# Antibody Fv variants against a Planctomycetia gamma-butyrobetaine dioxygenase

The surface that this antibody Fv covered on its target, gamma-butyrobetaine dioxygenase from Planctomycetia, consisted mainly of strands, with adjoining loop and helix residues. Leucines and valines lay there among polar and acidic side chains. All structures and binding effects described here came from computation, not measurement.

Target sequence: MSNVPLDLQALRELGRLHVVWNDGETDFPFVFLRRQCQCAQCVNEWTGEQILDPASVSDDISVESMDLVGSYAVRIHWSDGHNSGLFTWDRLRELSRLLES

Starting Fv: VH: EVQLVQSGAEVKKPGASVKVSCKASGYTFTSYLMHWVRQAPGQGLEWIGGIFVKLGAAYYRRKFQGRVTMTADTSTSTVYMELSSLRSEDTAVYYCARVLSEMFSPDKSLGYWGQGTLVTVSS VL: DVQVTQSPSSLSASVGDRVTITCRSSQSISSRNRGNSLSWYLHKPGKAPQLLIYDTSKRFSGVPDRFSGSGSGTDFTLTISSLQPEDFATYYCLQAYPGYATFGQGTKVEIK

Folding the sequences together gives this model.
Amino acid sequence: MSNVPLDLQALRELGRLHVVWNDGETDFPFVFLRRQCQCAQCVNEWTGEQILDPASVSDDISVESMDLVGSYAVRIHWSDGHNSGLFTWDRLRELSRLLES
Amino acid sequence: EVQLVQSGAEVKKPGASVKVSCKASGYTFTSYLMHWVRQAPGQGLEWIGGIFVKLGAAYYRRKFQGRVTMTADTSTSTVYMELSSLRSEDTAVYYCARVLSEMFSPDKSLGYWGQGTLVTVSS
Amino acid sequence: DVQVTQSPSSLSASVGDRVTITCRSSQSISSRNRGNSLSWYLHKPGKAPQLLIYDTSKRFSGVPDRFSGSGSGTDFTLTISSLQPEDFATYYCLQAYPGYATFGQGTKVEIK
């Protein structure tokens, strides 16, 4: 089994997504995650270049809701109306390492 | 009406395994976490572990790690707890308990409980 | 692992008494650690435990208003404002984290 989380918590007062893994926990700032969206509106799927201007993401960005996509990802419905992107569990684990660096 | 109905009492010898079932009804089975709790004679309540039914992801108290497995069958709305390498100190009543709030809620309180399953381990 | 200590381990009381049970956790419950919760249970021999209080202070459905909970950080209390005959039982607190939970050792409330 890869990086399936044990729990997900949108901590709106803190602006963080809390993820519980089998071997630890990560708090992702909402603004960080929003800037890391890789959907076709945010990243050119052929070249990999970022379409989204990171500076256009408000520091006040928040999570309106989340749904699970199958057993492998979460879709986040952002307060700016963006909801076309998925974060797979493997992607979230990768991002947790980037956040630490 | 939320109901959790557990399998019947078991008598086991040391070294064996036991698998207790917990059949859920009256709610959306995959929307909630299920926990297992036991009480040995003369002891308090002891949390064993839980399972995020939607994801099939289980988590266990450290002392049970390696001896306990929790699984769920969504087609029958049933959660299982299997405890291996049984010892006399594993004699207890075992409860399944559903977390009160839906997944993603910070509240992890145990709102609904099964009737309990007595497991007796004796030589 | 988080440890949770209840006080007292037992007490004797009469019908009508005010009863207070405390629960102390080795790790703080705070807004930074959302997903942590403290709840209180009643347990009688031969019956399943029953939820009384969740999220520190919220009464579960059908729980009489003589039961109240309070606290923050590491220190929490359950109060029974006027003990009734049906309240003689063992009481447990549970501190729950995402993926982990720990019961206190229990407080037995006996009739004097």

Numbering is sequential along each chain. Binder residues are labelled heavy or light, and all others belong to the target. Each step made one change to the reference, the best design up to that point, and was compared with it.

## 1. Light Gly99 to valine

With valine in place of light Gly99, predicted binding was far better. Glycine had made no steady contact from this CDR-L3 position, whereas valine lay against target strand residues Leu6, Asp7 and Val20. Its branched side chain probably covered nonpolar surface that glycine left open, although contacts also shifted elsewhere. This variant became the reference.

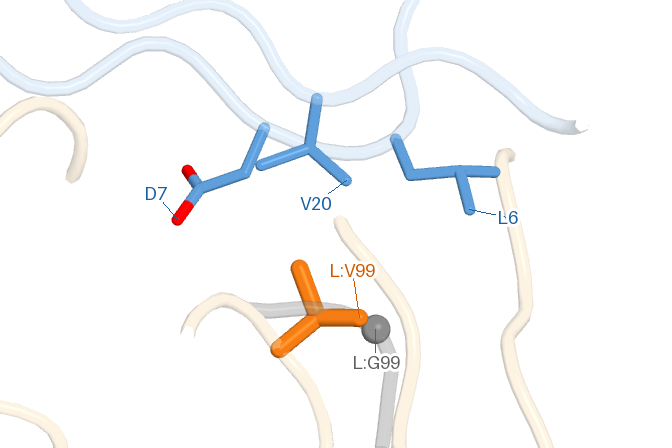
Valine (orange) in place of light Gly99 (gray), with target Leu6, Asp7 and Val20 in blue. In every panel, a dashed line is a polar contact in that particular model; only those that persist from model to model count as bonds in the text.

## 2. Light Arg34 to tyrosine

When tyrosine was put in place of light Arg34, computed binding went down. In CDR-L1, arginine had hydrogen-bonded to target His18 and formed salt bridges with Glu25 and Asp27. Tyrosine merely rested against His18 and Asp27, and its rigid ring may have suited this polar patch poorly. Arginine was retained.

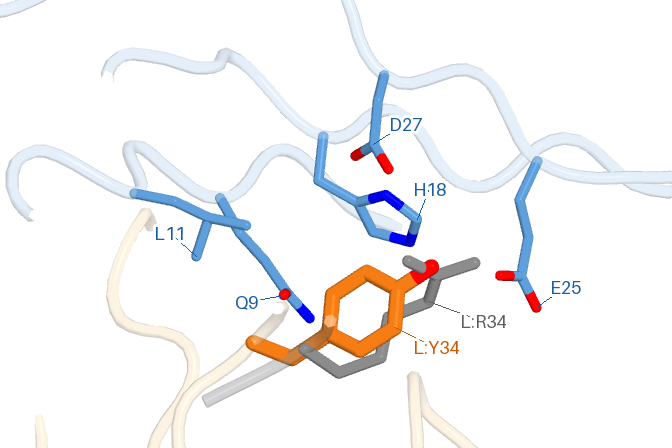
Tyrosine in place of light Arg34, with target His18, Glu25 and Asp27.

## 3. Heavy Pro106 to threonine

Threonine in place of heavy Pro106 was predicted to render the binder about as potent as the reference. This CDR-H3 position kept its contact with target Gln9 but lost Leu11, and heavy Phe104 lost its backbone hydrogen bond to Ala10. New contacts elsewhere, with target Ser71 and Leu14, may have compensated. The change was not kept.

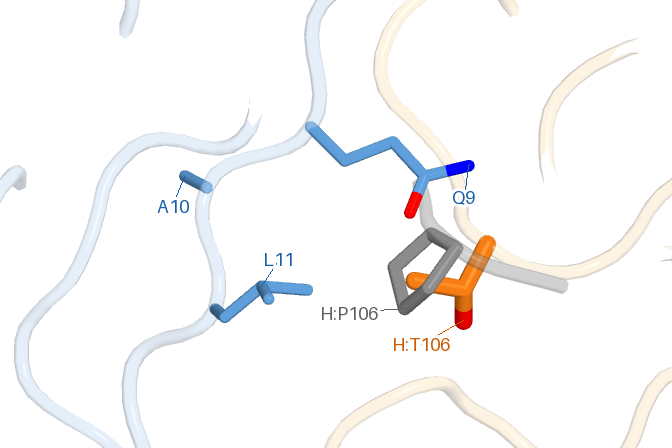
Threonine in place of heavy Pro106, with target Gln9, Ala10 and Leu11.

## 4. Light Val99 to aspartate

Aspartate in place of light Val99 left the Fv a weaker predicted binder. It still touched target Val20, but gave up Leu6 and Asp7 and brought a negative charge near Glu25. Reduced nonpolar contact and charge repulsion were both plausible causes, and valine stayed.

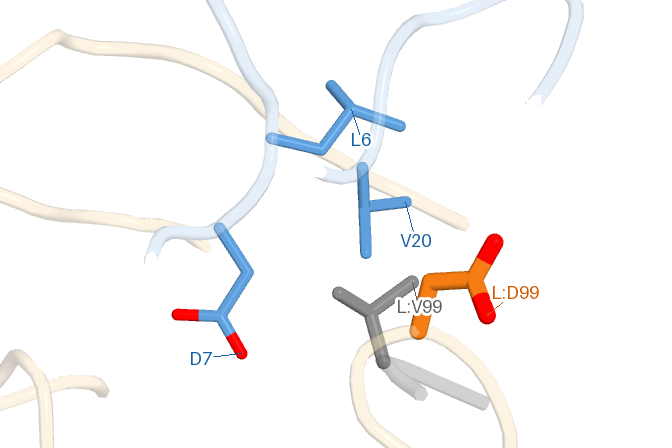
Aspartate in place of light Val99, with target Leu6, Asp7 and Val20.

## 5. Heavy Leu55 to aspartate

With aspartate in place of heavy Leu55, modelled binding was far worse. The CDR-H2 leucine had nestled among target Val4, Pro5, Leu68 and Trp89, a hydrophobic cluster where burying a carboxylate would probably be costly. The variant could not be placed reliably on the target and was dropped.

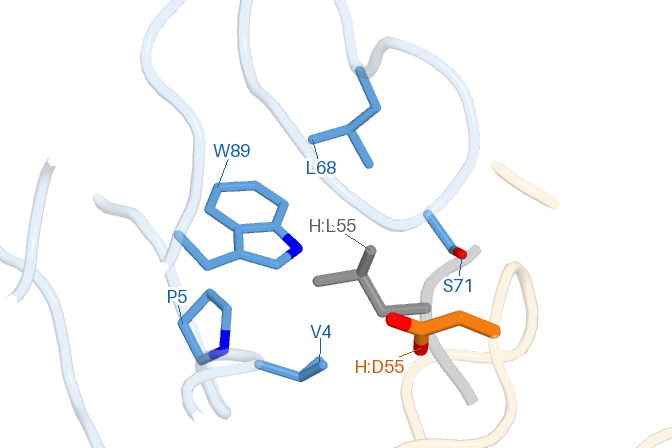
Aspartate in place of heavy Leu55, laid onto the reference pose, with target Val4, Pro5, Leu68 and Trp89.

## 6. Light Ser31 to tyrosine

Putting tyrosine in place of light Ser31 lowered predicted binding. The CDR-L1 serine had no steady contact, and tyrosine only grazed target Asp27. Heavy-chain contacts were rearranged, with some gained but heavy Phe52 and heavy Leu55 both leaving target Leu68. The bulky ring may have shifted the pose while adding little itself. Serine was kept.

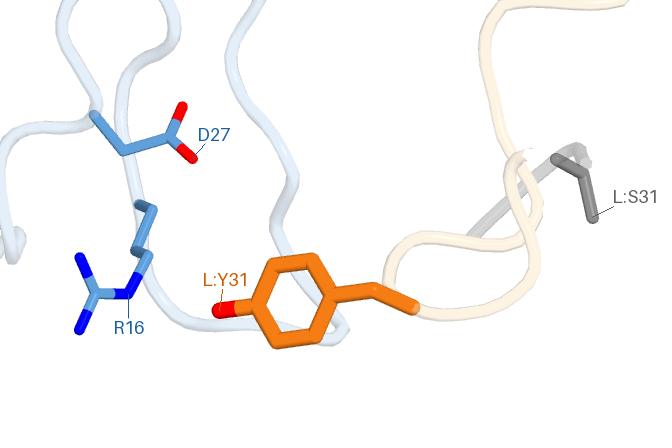
Tyrosine in place of light Ser31, with the old binder laid onto the new pose beside target Arg16 and Asp27.

## 7. Light Arg34 to serine

Serine in place of light Arg34 gave a binder of about the same computed potency. The bonds to target His18, Glu25 and Asp27 disappeared, leaving a faint contact with Leu14. Arginine's interactions thus seemed dispensable, suggesting that the penalty in step 2 came from accommodating tyrosine. The reference was unchanged.

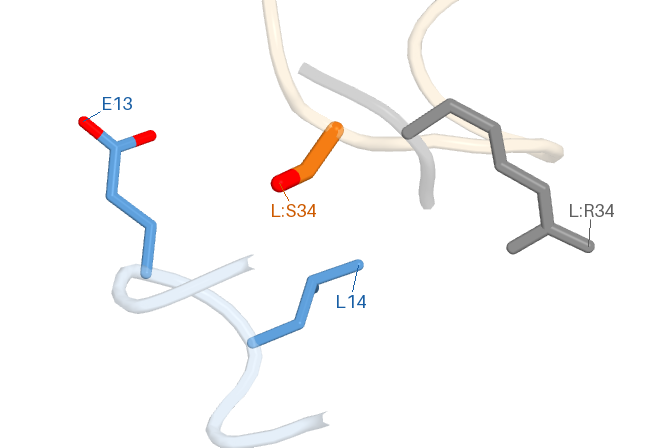
Serine in place of light Arg34, with the old binder laid onto the new pose beside target Glu13 and Leu14.

## 8. Light Pro98 to methionine

Methionine in place of light Pro98 left an about equally good predicted binder. Both residues met target Val20 and Glu25 from CDR-L3, so the longer side chain apparently did much the same job. Added CDR-L1 contacts with target Leu11 and Gln9 brought no evident benefit, and proline remained.

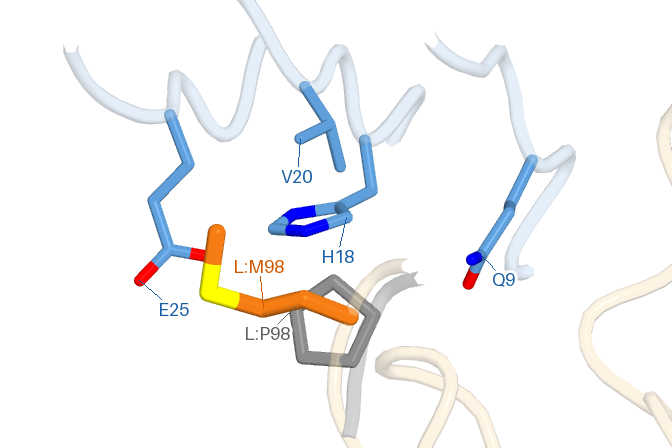
Methionine in place of light Pro98, with target Gln9, His18, Val20 and Glu25.

## 9. Light Ser31 to glutamate

With glutamate in place of light Ser31, modelled binding was essentially unaffected. Neither residue engaged the target steadily, although neighbouring light Arg32 gained a contact with target Leu14. Flexible glutamate could presumably stay in solvent more easily than tyrosine had. The change was not carried forward.

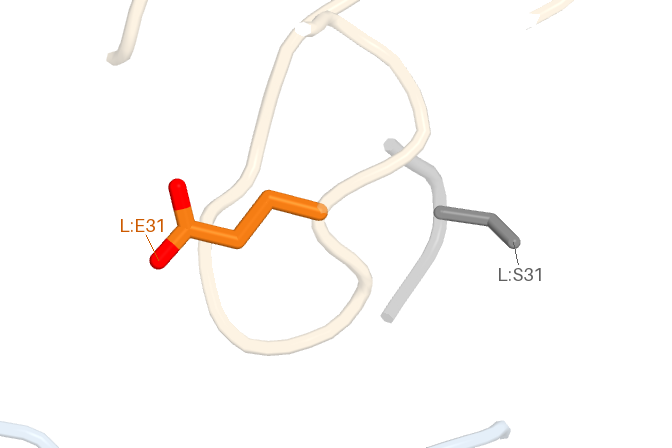
Glutamate in place of light Ser31, with the old binder laid onto the new pose and no target residue near enough to draw.

## 10. Heavy Phe52 to tyrosine

When tyrosine stood in place of heavy Phe52, predicted binding fell sharply. The CDR-H2 phenylalanine had lain against target Asp7 and Leu68. Tyrosine adds only a hydroxyl, which may have lacked room or a hydrogen-bond partner, but the variant gave no dependable pose to confirm this. Phenylalanine was retained.

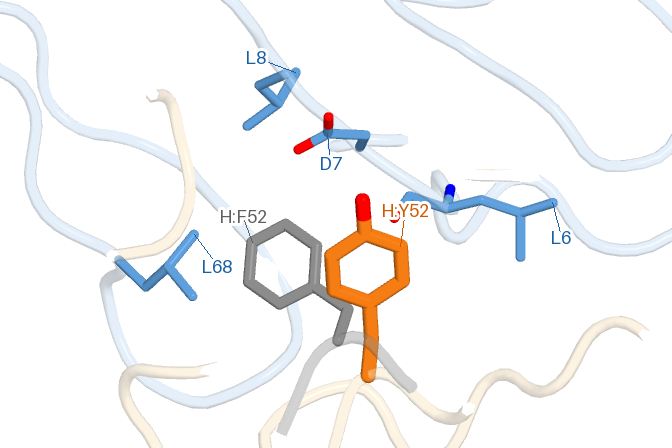
Tyrosine in place of heavy Phe52, with target Leu6, Asp7, Leu8 and Leu68.

## 11. Heavy Phe104 to tryptophan

Tryptophan in place of heavy Phe104 was predicted to render the binder far less potent. From CDR-H3, phenylalanine had fitted against target strand residues Leu8, Met66 and Leu68, while its backbone hydrogen-bonded to that of Ala10. The larger indole probably overfilled this hydrophobic site. No trustworthy pose emerged, and the reference stood.

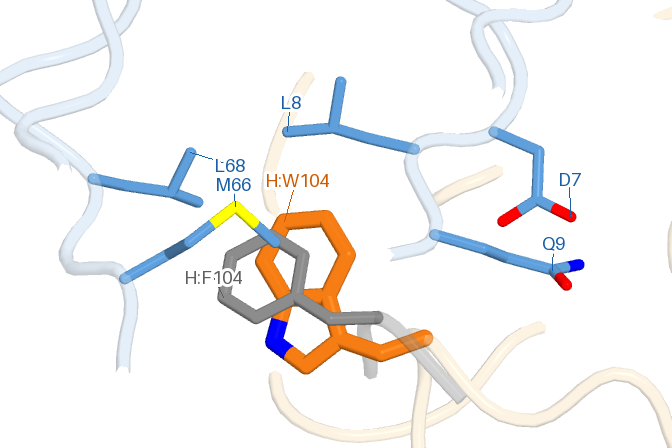
Tryptophan in place of heavy Phe104, with target Leu8, Met66 and Leu68.

## 12. Heavy Lys108 to asparagine

Asparagine in place of heavy Lys108 left a far weaker predicted binder. The CDR-H3 lysine had formed a salt bridge with target Asp7, which a shorter, neutral amide cannot reproduce. That loss was the likely cause, though the variant's placement was uncertain. Lysine stayed.

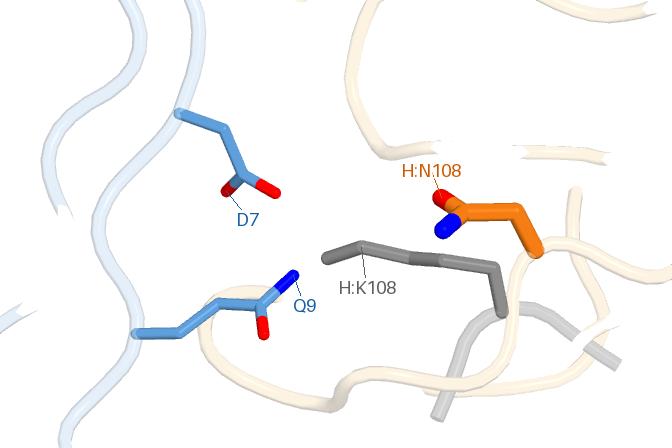
Asparagine in place of heavy Lys108, with target Asp7 and Gln9.

## 13. Heavy Phe104 to valine

With valine in place of heavy Phe104, computed binding was far worse. Although hydrophobic, valine was probably too short to span target Leu8, Met66 and Leu68 as the phenyl ring had. The complex could not be modelled with confidence, and the change was discarded.

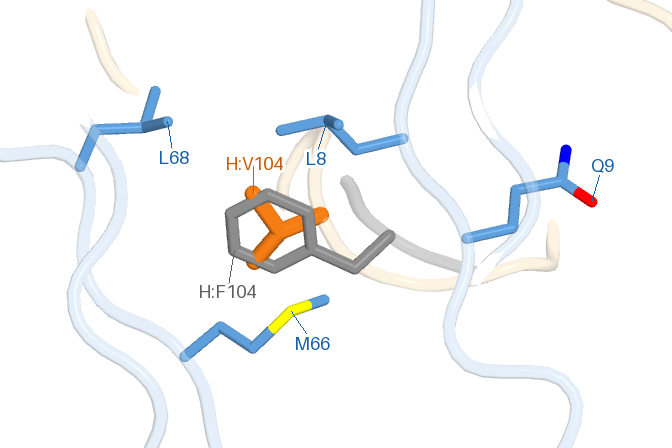
Valine in place of heavy Phe104, with target Leu8, Met66 and Leu68.

## 14. Heavy Phe104 to glutamine

Putting glutamine in place of heavy Phe104 sent predicted binding steeply down. There was again no reliable pose, but a polar amide seemed a poor partner for the target's leucines and methionine. Together, the replacements suggested that this site needed both the size and the nonpolar face of phenylalanine, which was kept.

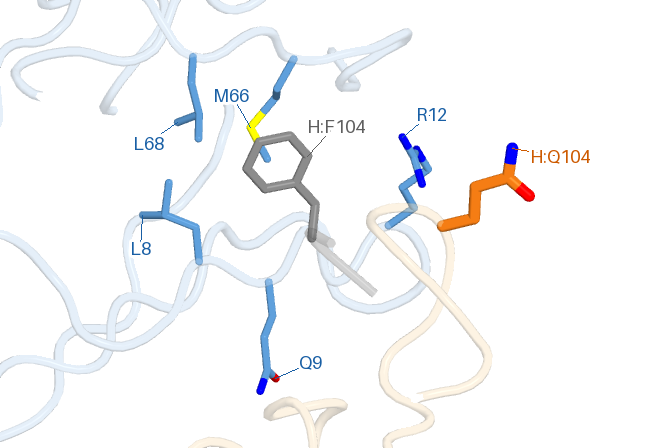
Glutamine in place of heavy Phe104, laid onto the reference pose, with target Leu8, Met66 and Leu68.

## 15. Heavy Lys54 to alanine

Alanine in place of heavy Lys54 was predicted to make the binder more potent. The CDR-H2 lysine had leaned on target Leu68, which alanine scarcely reached. Heavy Leu55 gained a contact with target Ser71, while heavy Phe52 lost its contact with Leu68. These contacts did not clearly explain the gain, though removing a charge beside hydrophobic surface may have helped. This variant became the reference.

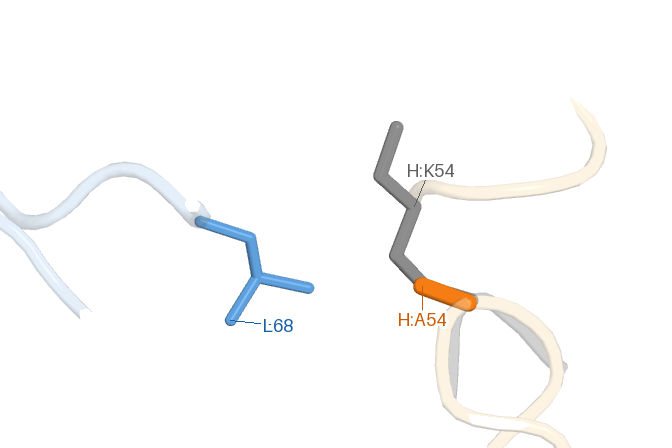
Alanine in place of heavy Lys54, with target Leu68.

## 16. Light Pro98 to glutamate

Glutamate in place of light Pro98 left the Fv about as good a binder in the computation. Proline had touched target His18, Val20 and Glu25. Glutamate stayed against His18 and Val20 and added a hydrogen bond to His18, but repulsion from nearby Glu25 may have cancelled any benefit. The change was not adopted.

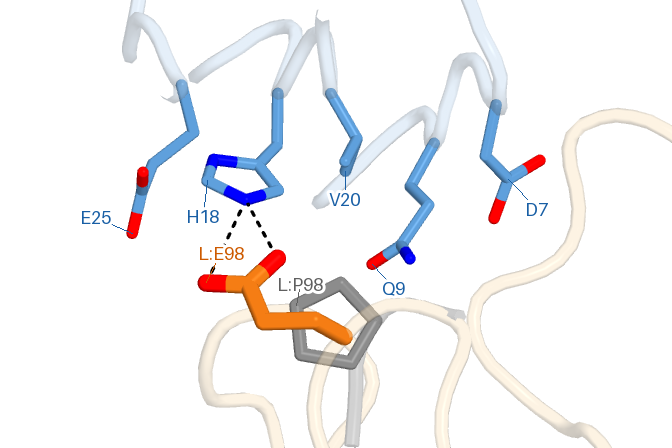
Glutamate in place of light Pro98, with target His18, Val20 and Glu25.

## 17. Heavy Leu33 to histidine

With histidine in place of heavy Leu33, predicted binding was better. The CDR-H1 leucine had only brushed target Asp7, whereas histidine settled against it and formed a hydrogen bond. Heavy Pro106 also gained a contact with target Gln9. A polar partner probably suited the Asp7 carboxylate better than a hydrocarbon did, and the change was kept.

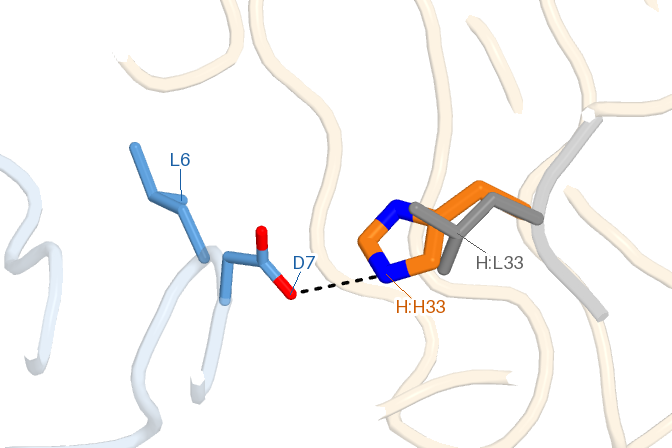
Histidine in place of heavy Leu33, with target Leu6 and Asp7.

## Final design and target preferences

The best design of the series carried light Val99, heavy Ala54 and heavy His33. Its predicted binding was far better than that of the starting Fv, and its interface was modelled with confidence.

Final Fv: VH: EVQLVQSGAEVKKPGASVKVSCKASGYTFTSYHMHWVRQAPGQGLEWIGGIFVALGAAYYRRKFQGRVTMTADTSTSTVYMELSSLRSEDTAVYYCARVLSEMFSPDKSLGYWGQGTLVTVSS VL: DVQVTQSPSSLSASVGDRVTITCRSSQSISSRNRGNSLSWYLHKPGKAPQLLIYDTSKRFSGVPDRFSGSGSGTDFTLTISSLQPEDFATYYCLQAYPVYATFGQGTKVEIK

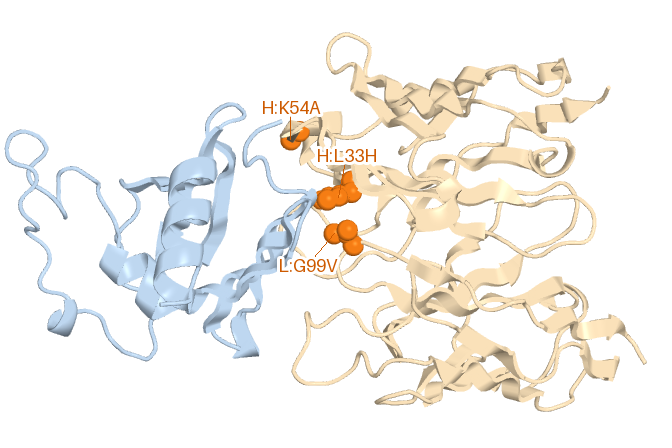
The final complex, with the target pale blue, the binder pale orange and side chains differing from the start as orange spheres.

The predictions favored closely fitted nonpolar side chains over the target's hydrophobic surface: heavy Phe104 against Leu8, Met66 and Leu68; heavy Leu55 among Val4, Pro5, Leu68 and Trp89; heavy Phe52 beside Leu6, Asp7 and Leu68; and light Val99 against Asp7 and Val20. They also favored polar partners for target Asp7, with a positive charge from heavy Lys108 and a hydrogen bond from heavy His33, and preferred small, neutral alanine to lysine at heavy position 54.

The predictions disfavored aspartate at heavy 55 or light 99, a larger, smaller or polar residue at heavy 104, a neutral amide at heavy 108, and tyrosine at heavy 52, light 31 or light 34. The other changes tried at light 31, light 34, light 98 and heavy 106 were tolerated but offered no predicted gain.